Side-chain preferences of a helical minibinder against FlgN

The surface of bacterial FlgN covered by the binder was a long, mostly helical face, with aliphatic and aromatic side chains interspersed among charged and polar ones. The binder, 81 residues long, lay across it as two helices joined by a loop. All structures and binding outcomes described here were computed, and none was measured.

Target sequence: MPKTDFPGFLRKVKPEITLVEGLLRQPLSEEPEGLIADLLKIEVWYARIQTILAFAEGYLDLAEREKLPTKETRTELDREKELASRVAAERLLRDRASGLVEALKTRIMLGQTLLNYYRDVHVSDRPRTRKPSGPDGF

Starting binder sequence: DEDEEEDLEEARELFEELYDEFMEIFDKTIPKLLKKVKKKFKNSGGSGNPTVTYEAYKEFRKEVRKLQKPMHKKFKKLFKR

The predicted pose of the binder on its target:
Amino acid sequence: MPKTDFPGFLRKVKPEITLVEGLLRQPLSEEPEGLIADLLKIEVWYARIQTILAFAEGYLDLAEREKLPTKETRTELDREKELASRVAAERLLRDRASGLVEALKTRIMLGQTLLNYYRDVHVSDRPRTRKPSGPDGF
Amino acid sequence: DEDEEEDLEEARELFEELYDEFMEIFDKTIPKLLKKVKKKFKNSGGSGNPTVTYEAYKEFRKEVRKLQKPMHKKFKKLFKR
Repeated sequence: MPKTDFPGFLRKVKPEITLVEGLLRQPLSEEPEGLIADLLKIEVWYARIQTILAFAEGYLDLAEREKLPTKETRTELDREKELASRVAAERLLRDRASGLVEALKTRIMLGQTLLNYYRDVHVSDRPRTRKPSGPDGF
Repeated sequence: DEDEEEDLEEARELFEELYDEFMEIFDKTIPKLLKKVKKKFKNSGGSGNPTVTYEAYKEFRKEVRKLQKPMHKKFKKLFKR
């Protein structure tokens, strides 16, 4: 008894996966405030997609254990092919979520690099404020 | 087979417990943290101070990861053992 079976889970999360795929097609804001707003949203989705991935892995594991072919009528190769067919939807969701986790991670790393640049430029541009930790003053 | 069936049922029970725990984190805890960050963003004397808003973002990121880390550890135990 999961309270939500895999078809129900897929129905709930598929729109979120599609939305995030669309989000990743949009460029990050070129303004520091917009970039921070983008990164807040991306961090929430990164956390959510990692959770979706964890549940997708759980559903796949449970399905693989529950849907094992009978040993008495199958070779090892035939059993592998039958299992792969029986859990194809679970595997596809896991693979989509995994790809999104990596894409979101890369987007966060890019955004953090840009934020560090903007923070460093902001500190360098402030009059009458010395840079306490810059080795070359840049 | 009977041991395998008991292990499978135990895995299902733990999976459902983790599912409920995750839904509470995402439905309640993370939205509260996000509101807190957005409030700090407003209270920083305007959204034009990127140093203050960057530090608020870093704190939010750290808090979210702190919530997720034990969760992912529990999932690894459940399905990698």

The binder's first helix presented F15, Y19, F22 and F26 to a stretch that included target T51, F55 and Y59. Its second helix ran from target H122, past target E43 and A47, to target G58. Each round introduced one binder mutation into the reference, the best design up to that point, and was judged against it.

In round 1, the R61S variant showed neither gain nor loss in predicted binding. In the second helix, R61 had rested against target E43 and formed a salt bridge with it, whereas serine made a hydrogen bond to the same residue. A neutral polar contact apparently sufficed here. The starting design remained the reference.

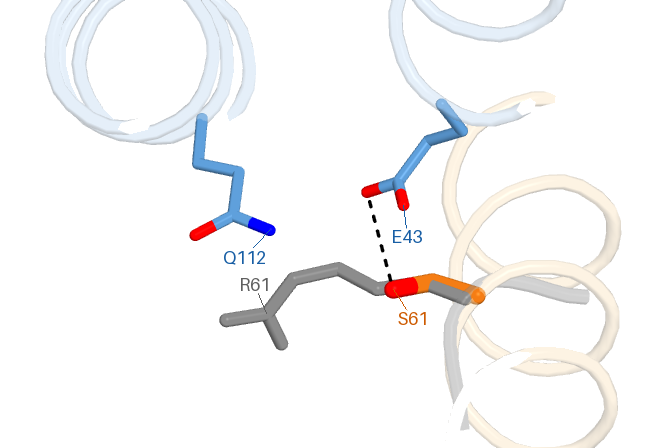
Close-up of R61S with target E43 and Q112, showing the old side chain in gray, the new one in orange and target residues in blue. These views use one predicted model apiece and draw its polar contacts as dashes; the description keeps to bonds found in a majority of the models.

When T51N was put into the binder in round 2, modelled affinity held. Near the start of the second helix, threonine had only grazed target R119 and H122, and asparagine grazed R119 alone, suggesting a peripheral position. Elsewhere, binder Q68 gained a hydrogen bond to target Q50, while binder L34 lost contact with target L40. The mutation was not retained.

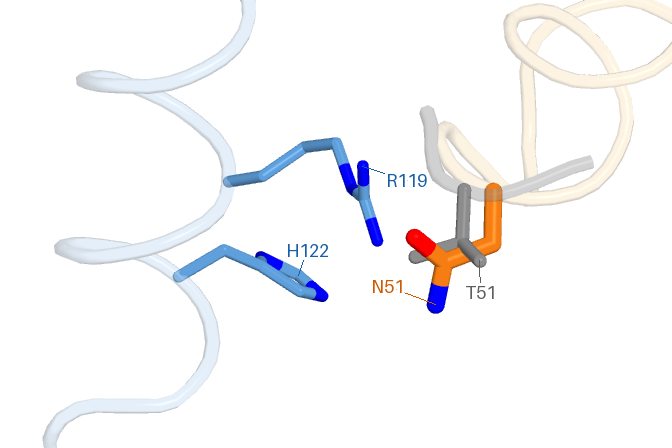
Close-up of T51N with target R119 and H122.

In round 3, the predicted outcome of D7E for engagement of the target was no appreciable change. Both acidic side chains, early in the first helix, made only marginal contact with target R65. The extra methylene produced no salt bridge, and D7 was kept.

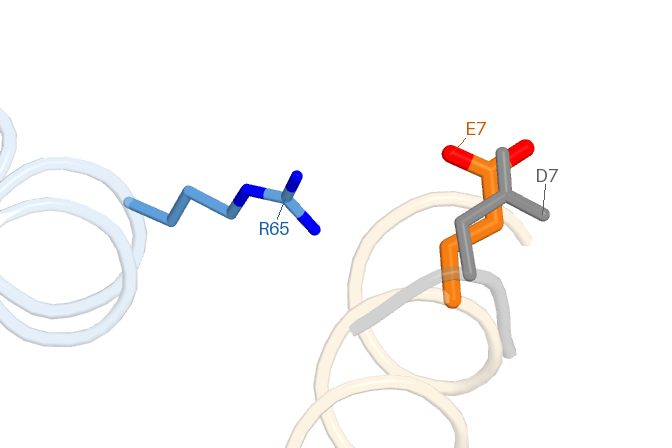
Close-up of D7E with target R65.

F60Y, in round 4, appeared detrimental to predicted binding and was discarded. Tyrosine met the same target residues as phenylalanine had from the second helix: L40, E43 and V44. However, binder L34 lost its contact with target L40, and binder Y57 its contact with target L115. The added hydroxyl may have been hard to accommodate on this largely nonpolar patch.

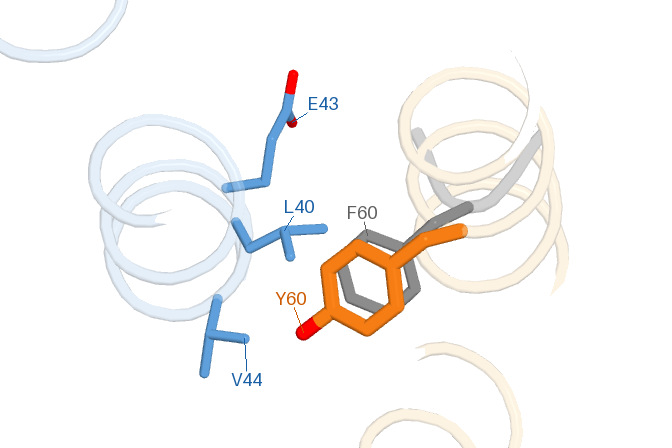
Close-up of F60Y with target L40, E43 and V44.

In round 5, Y54L pushed computed binding in neither direction. Leucine preserved this second-helix position's packing against target L115 and R119 but gave up the hydrogen bond to target N116. That bond may have been dispensable, or offset by a new one between binder R61 and target Q112. The reference retained Y54.

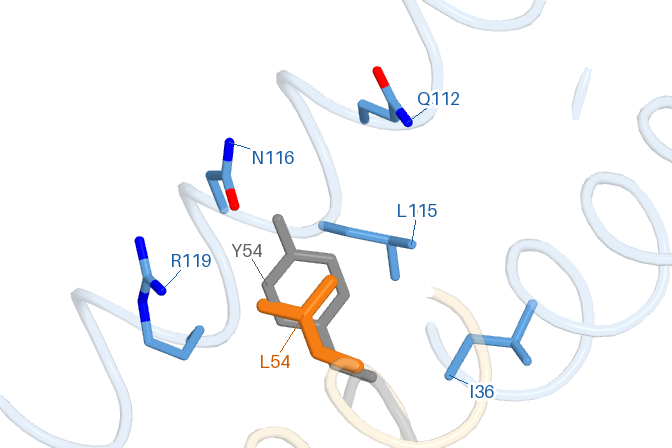
Close-up of Y54L with target residues including L115, N116 and R119.

The Q68E variant of round 6 was predicted to bind worse and was dropped. From the second helix, glutamine had lain against target A47 and hydrogen-bonded to its backbone. Glutamate kept the packing but bonded to target Q50 instead, while binder Y19 gained contact with target T4. A carboxylate cannot donate a hydrogen bond to a backbone carbonyl as an amide can, which plausibly explained the loss.

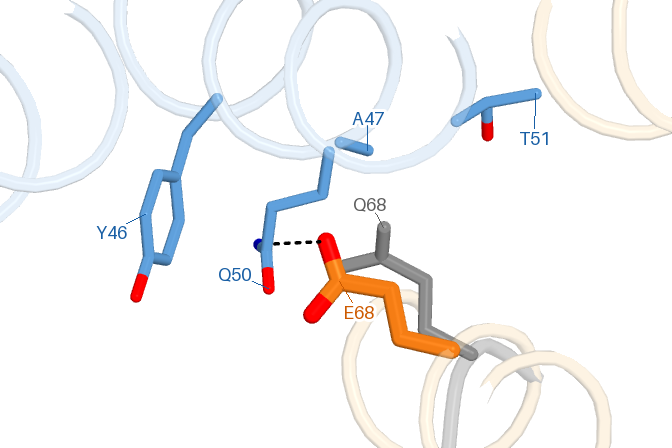
Close-up of Q68E with target Y46, A47, Q50 and T51.

When R65L was introduced in round 7, expected affinity fell. Binder R65, in the second helix, had formed a salt bridge with target E43 and leaned on target Y46. Leucine, shorter and uncharged, made no lasting target contact. New packing of binder M23 on target F55 and binder L34 on target V44 evidently did not compensate, and arginine was kept.

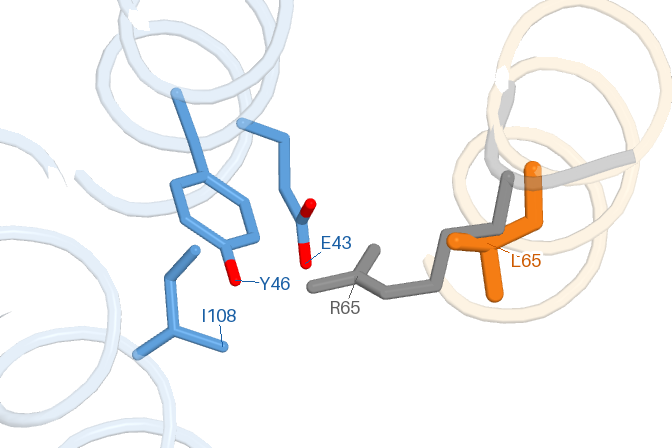
Close-up of binder R65L with target E43, Y46 and I108.

In round 8, the computed outcome of M71Q was essentially unchanged binding. The second-helix methionine had only brushed target T51, and glutamine had no consistent partner on the target, so there was probably little to lose. The reference stayed as it was.

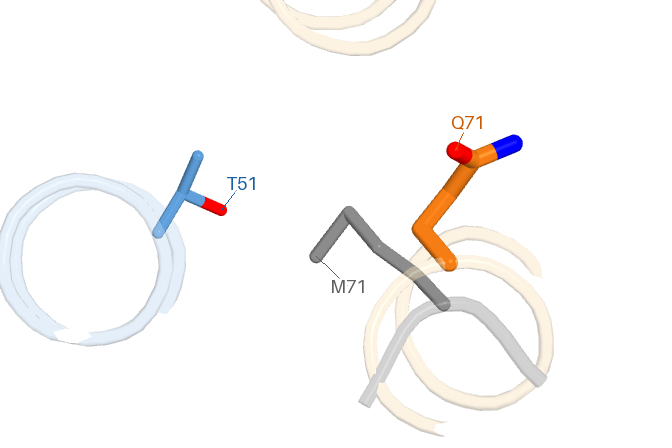
Close-up of M71Q with target T51.

F79M, in round 9, appeared beneficial to predicted binding and entered the reference. At the end of the second helix, both side chains sat against target G58 and D61, and the only other change was a lost contact between binder R12 and target L62. The contacts did not explain the gain, although flexible methionine may have fitted the surface over a glycine more easily than a rigid ring.

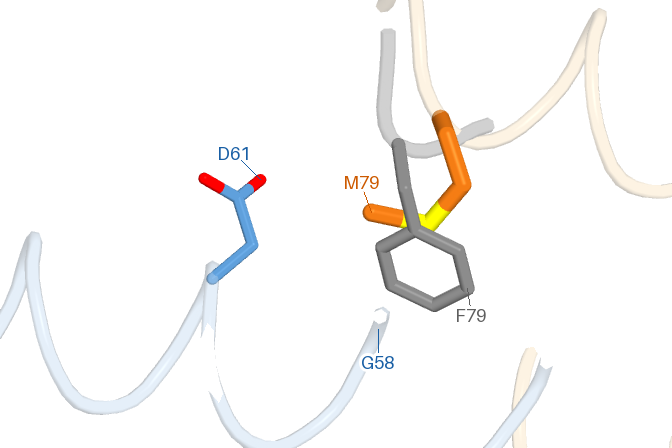
Close-up of F79M with target G58 and D61, with the old binder superimposed on the new pose.

In round 10, F60I pushed modelled binding downward and was rejected. In the current reference, F60 spanned target L40 and V44, whereas the shorter, branched isoleucine reached only L40. Binder F41 also parted from target I36, and binder S47 from target E33, although binder D20 gained a salt bridge with target K12. Hydrophobicity alone seemed insufficient at this position.

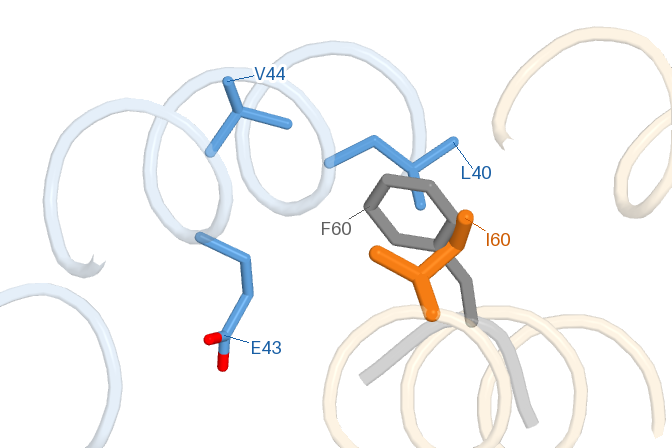
Close-up of F60I with target L40, E43 and V44.

The F60M variant of round 11 was a weaker predicted binder and was set aside. Methionine likewise touched target L40 but not V44. Binder L34 lost contact with target L40, and binder H72 with target Q50 and T51. Together, the three substitutions suggested that this site preferred the breadth of an aromatic ring without a polar hydroxyl.

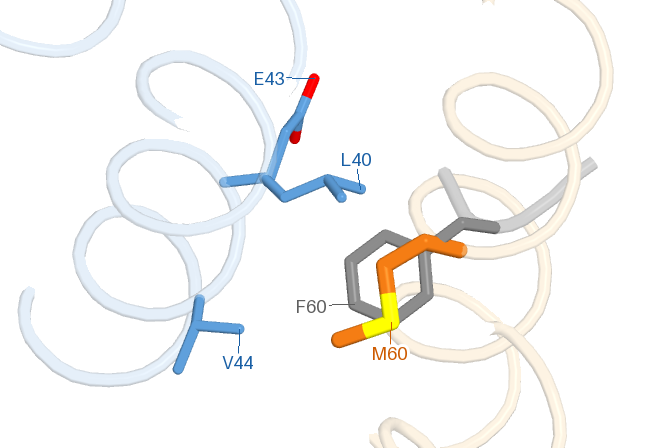
Close-up of F60M with target L40, E43 and V44.

When Q68F was placed in the binder in round 12, predicted affinity fell sharply. Glutamine in this reference hydrogen-bonded to both the target A47 backbone and target Q50, while phenylalanine could only lie against A47. Nearby packing rearranged, and the salt bridge from binder D27 to target R48 disappeared. Both replacements of Q68 had removed the backbone bond, supporting its importance, and glutamine stayed.

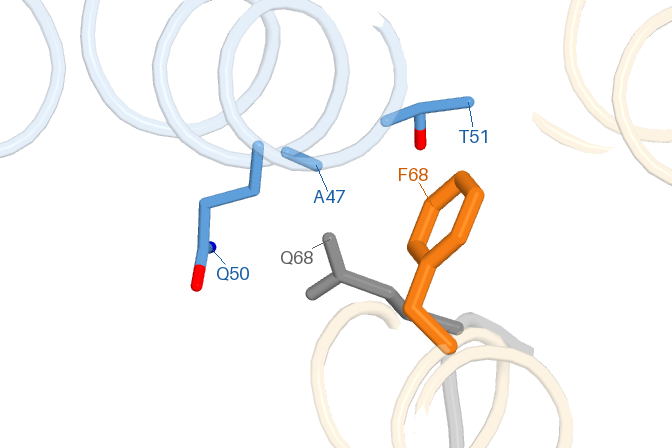
Close-up of Q68F with target A47, Q50 and T51.

In round 13, the outcome of F75D for modelled engagement was a loss. Late in the second helix, phenylalanine had covered target A54 and F55, but aspartate scarcely reached A54. A small charged group was presumably a poor match for this nonpolar patch. Added contacts from binder R12 and E16 did not rescue the variant, which was discarded.

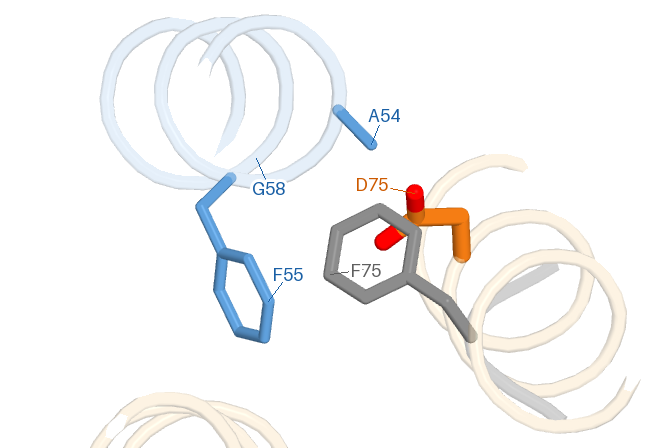
Close-up of F75D with target A54, F55 and G58.

P50L, in round 14, appeared favorable for computed binding and joined F79M in the reference. At the start of the second helix, proline had contacted target Y118 and H122. Leucine kept both and extended to target P32 and R119, so its longer nonpolar side chain probably filled unused space. Binder D20 also gained a salt bridge with target K12, and binder F60 a contact with target E43.

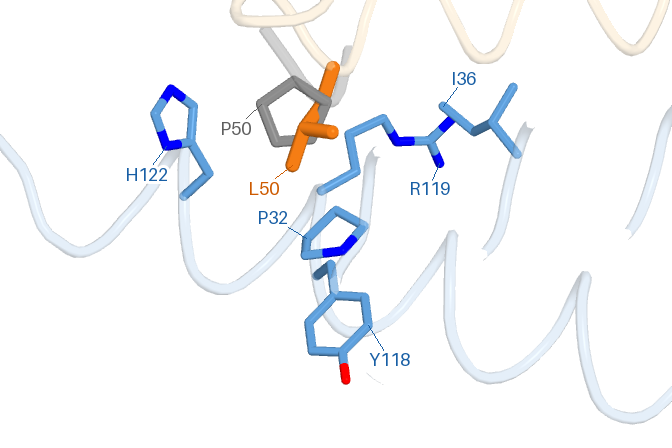
Close-up of P50L with target residues including P32, Y118, R119 and H122.

In round 15, Y57V drove predicted binding steeply downward and was rejected. The second-helix tyrosine had nestled against target L39, E43 and Q112, hydrogen-bonding to the latter two, whereas valine touched only target L40. The binder shifted on the target: its F15 left target G58 for R48, T51 and I52, and its R12 lost the salt bridge to target E66. Y57 therefore seemed to help hold the interface in register.

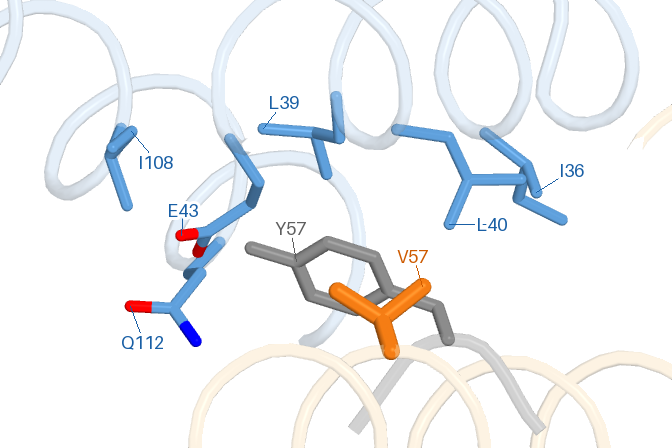
Close-up of Y57V with target residues including L39, L40, E43 and Q112.

The G45K variant of round 16 brought no clear gain or loss in expected binding. Neither glycine nor lysine at this loop position engaged the target consistently. Nearby, binder S47 lost its packing against target E33 without evident cost. The mutation was not carried forward.

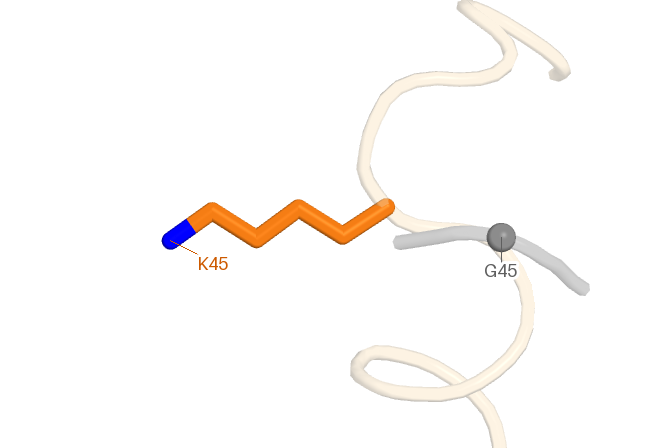
Close-up of G45K, with no target residue near enough to be drawn.

The best design overall combined F79M and P50L. It was predicted to bind far better than the starting design, and its interface was modelled with confidence.

Final binder sequence: DEDEEEDLEEARELFEELYDEFMEIFDKTIPKLLKKVKKKFKNSGGSGNLTVTYEAYKEFRKEVRKLQKPMHKKFKKLMKR

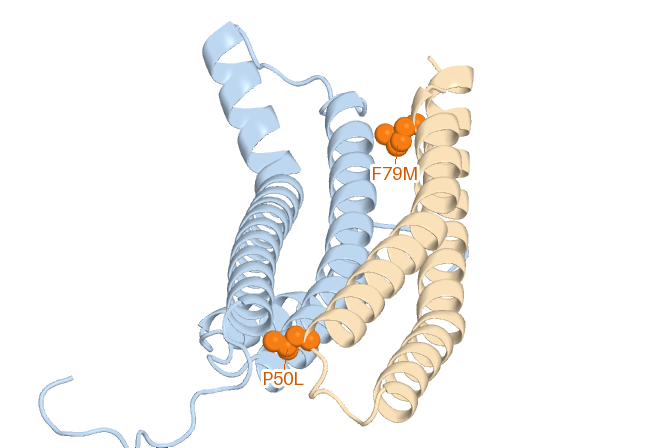
The whole final complex, with the target in pale blue, the binder in pale orange and the side chains that differ from the start as orange spheres.

Overall, the predictions favored a second helix that combined fitted nonpolar packing with a few specific polar bonds. For packing, they preferred binder L50 between target P32 and Y118, binder F60 across target L40 and V44, binder F75 on target A54 and F55, and binder M79 over target G58. For polar bonds, they preferred binder Y57 linking target E43 and Q112, binder R65 paired with target E43, and the amide of binder Q68 at the target A47 backbone. The first helix's aromatic residues also covered the region around target F55, but their contribution was not tested.

The substitutions tried at binder positions 7, 45, 51, 54, 61 and 71 made little predicted difference, even where a salt bridge or hydrogen bond was removed. The predictions argued against shrinking binder Y57 to valine, exchanging F60 for tyrosine or a nonaromatic hydrophobe, making position 65 nonpolar, replacing the amide at 68 with an acid or a ring, and placing a small acidic residue at 75.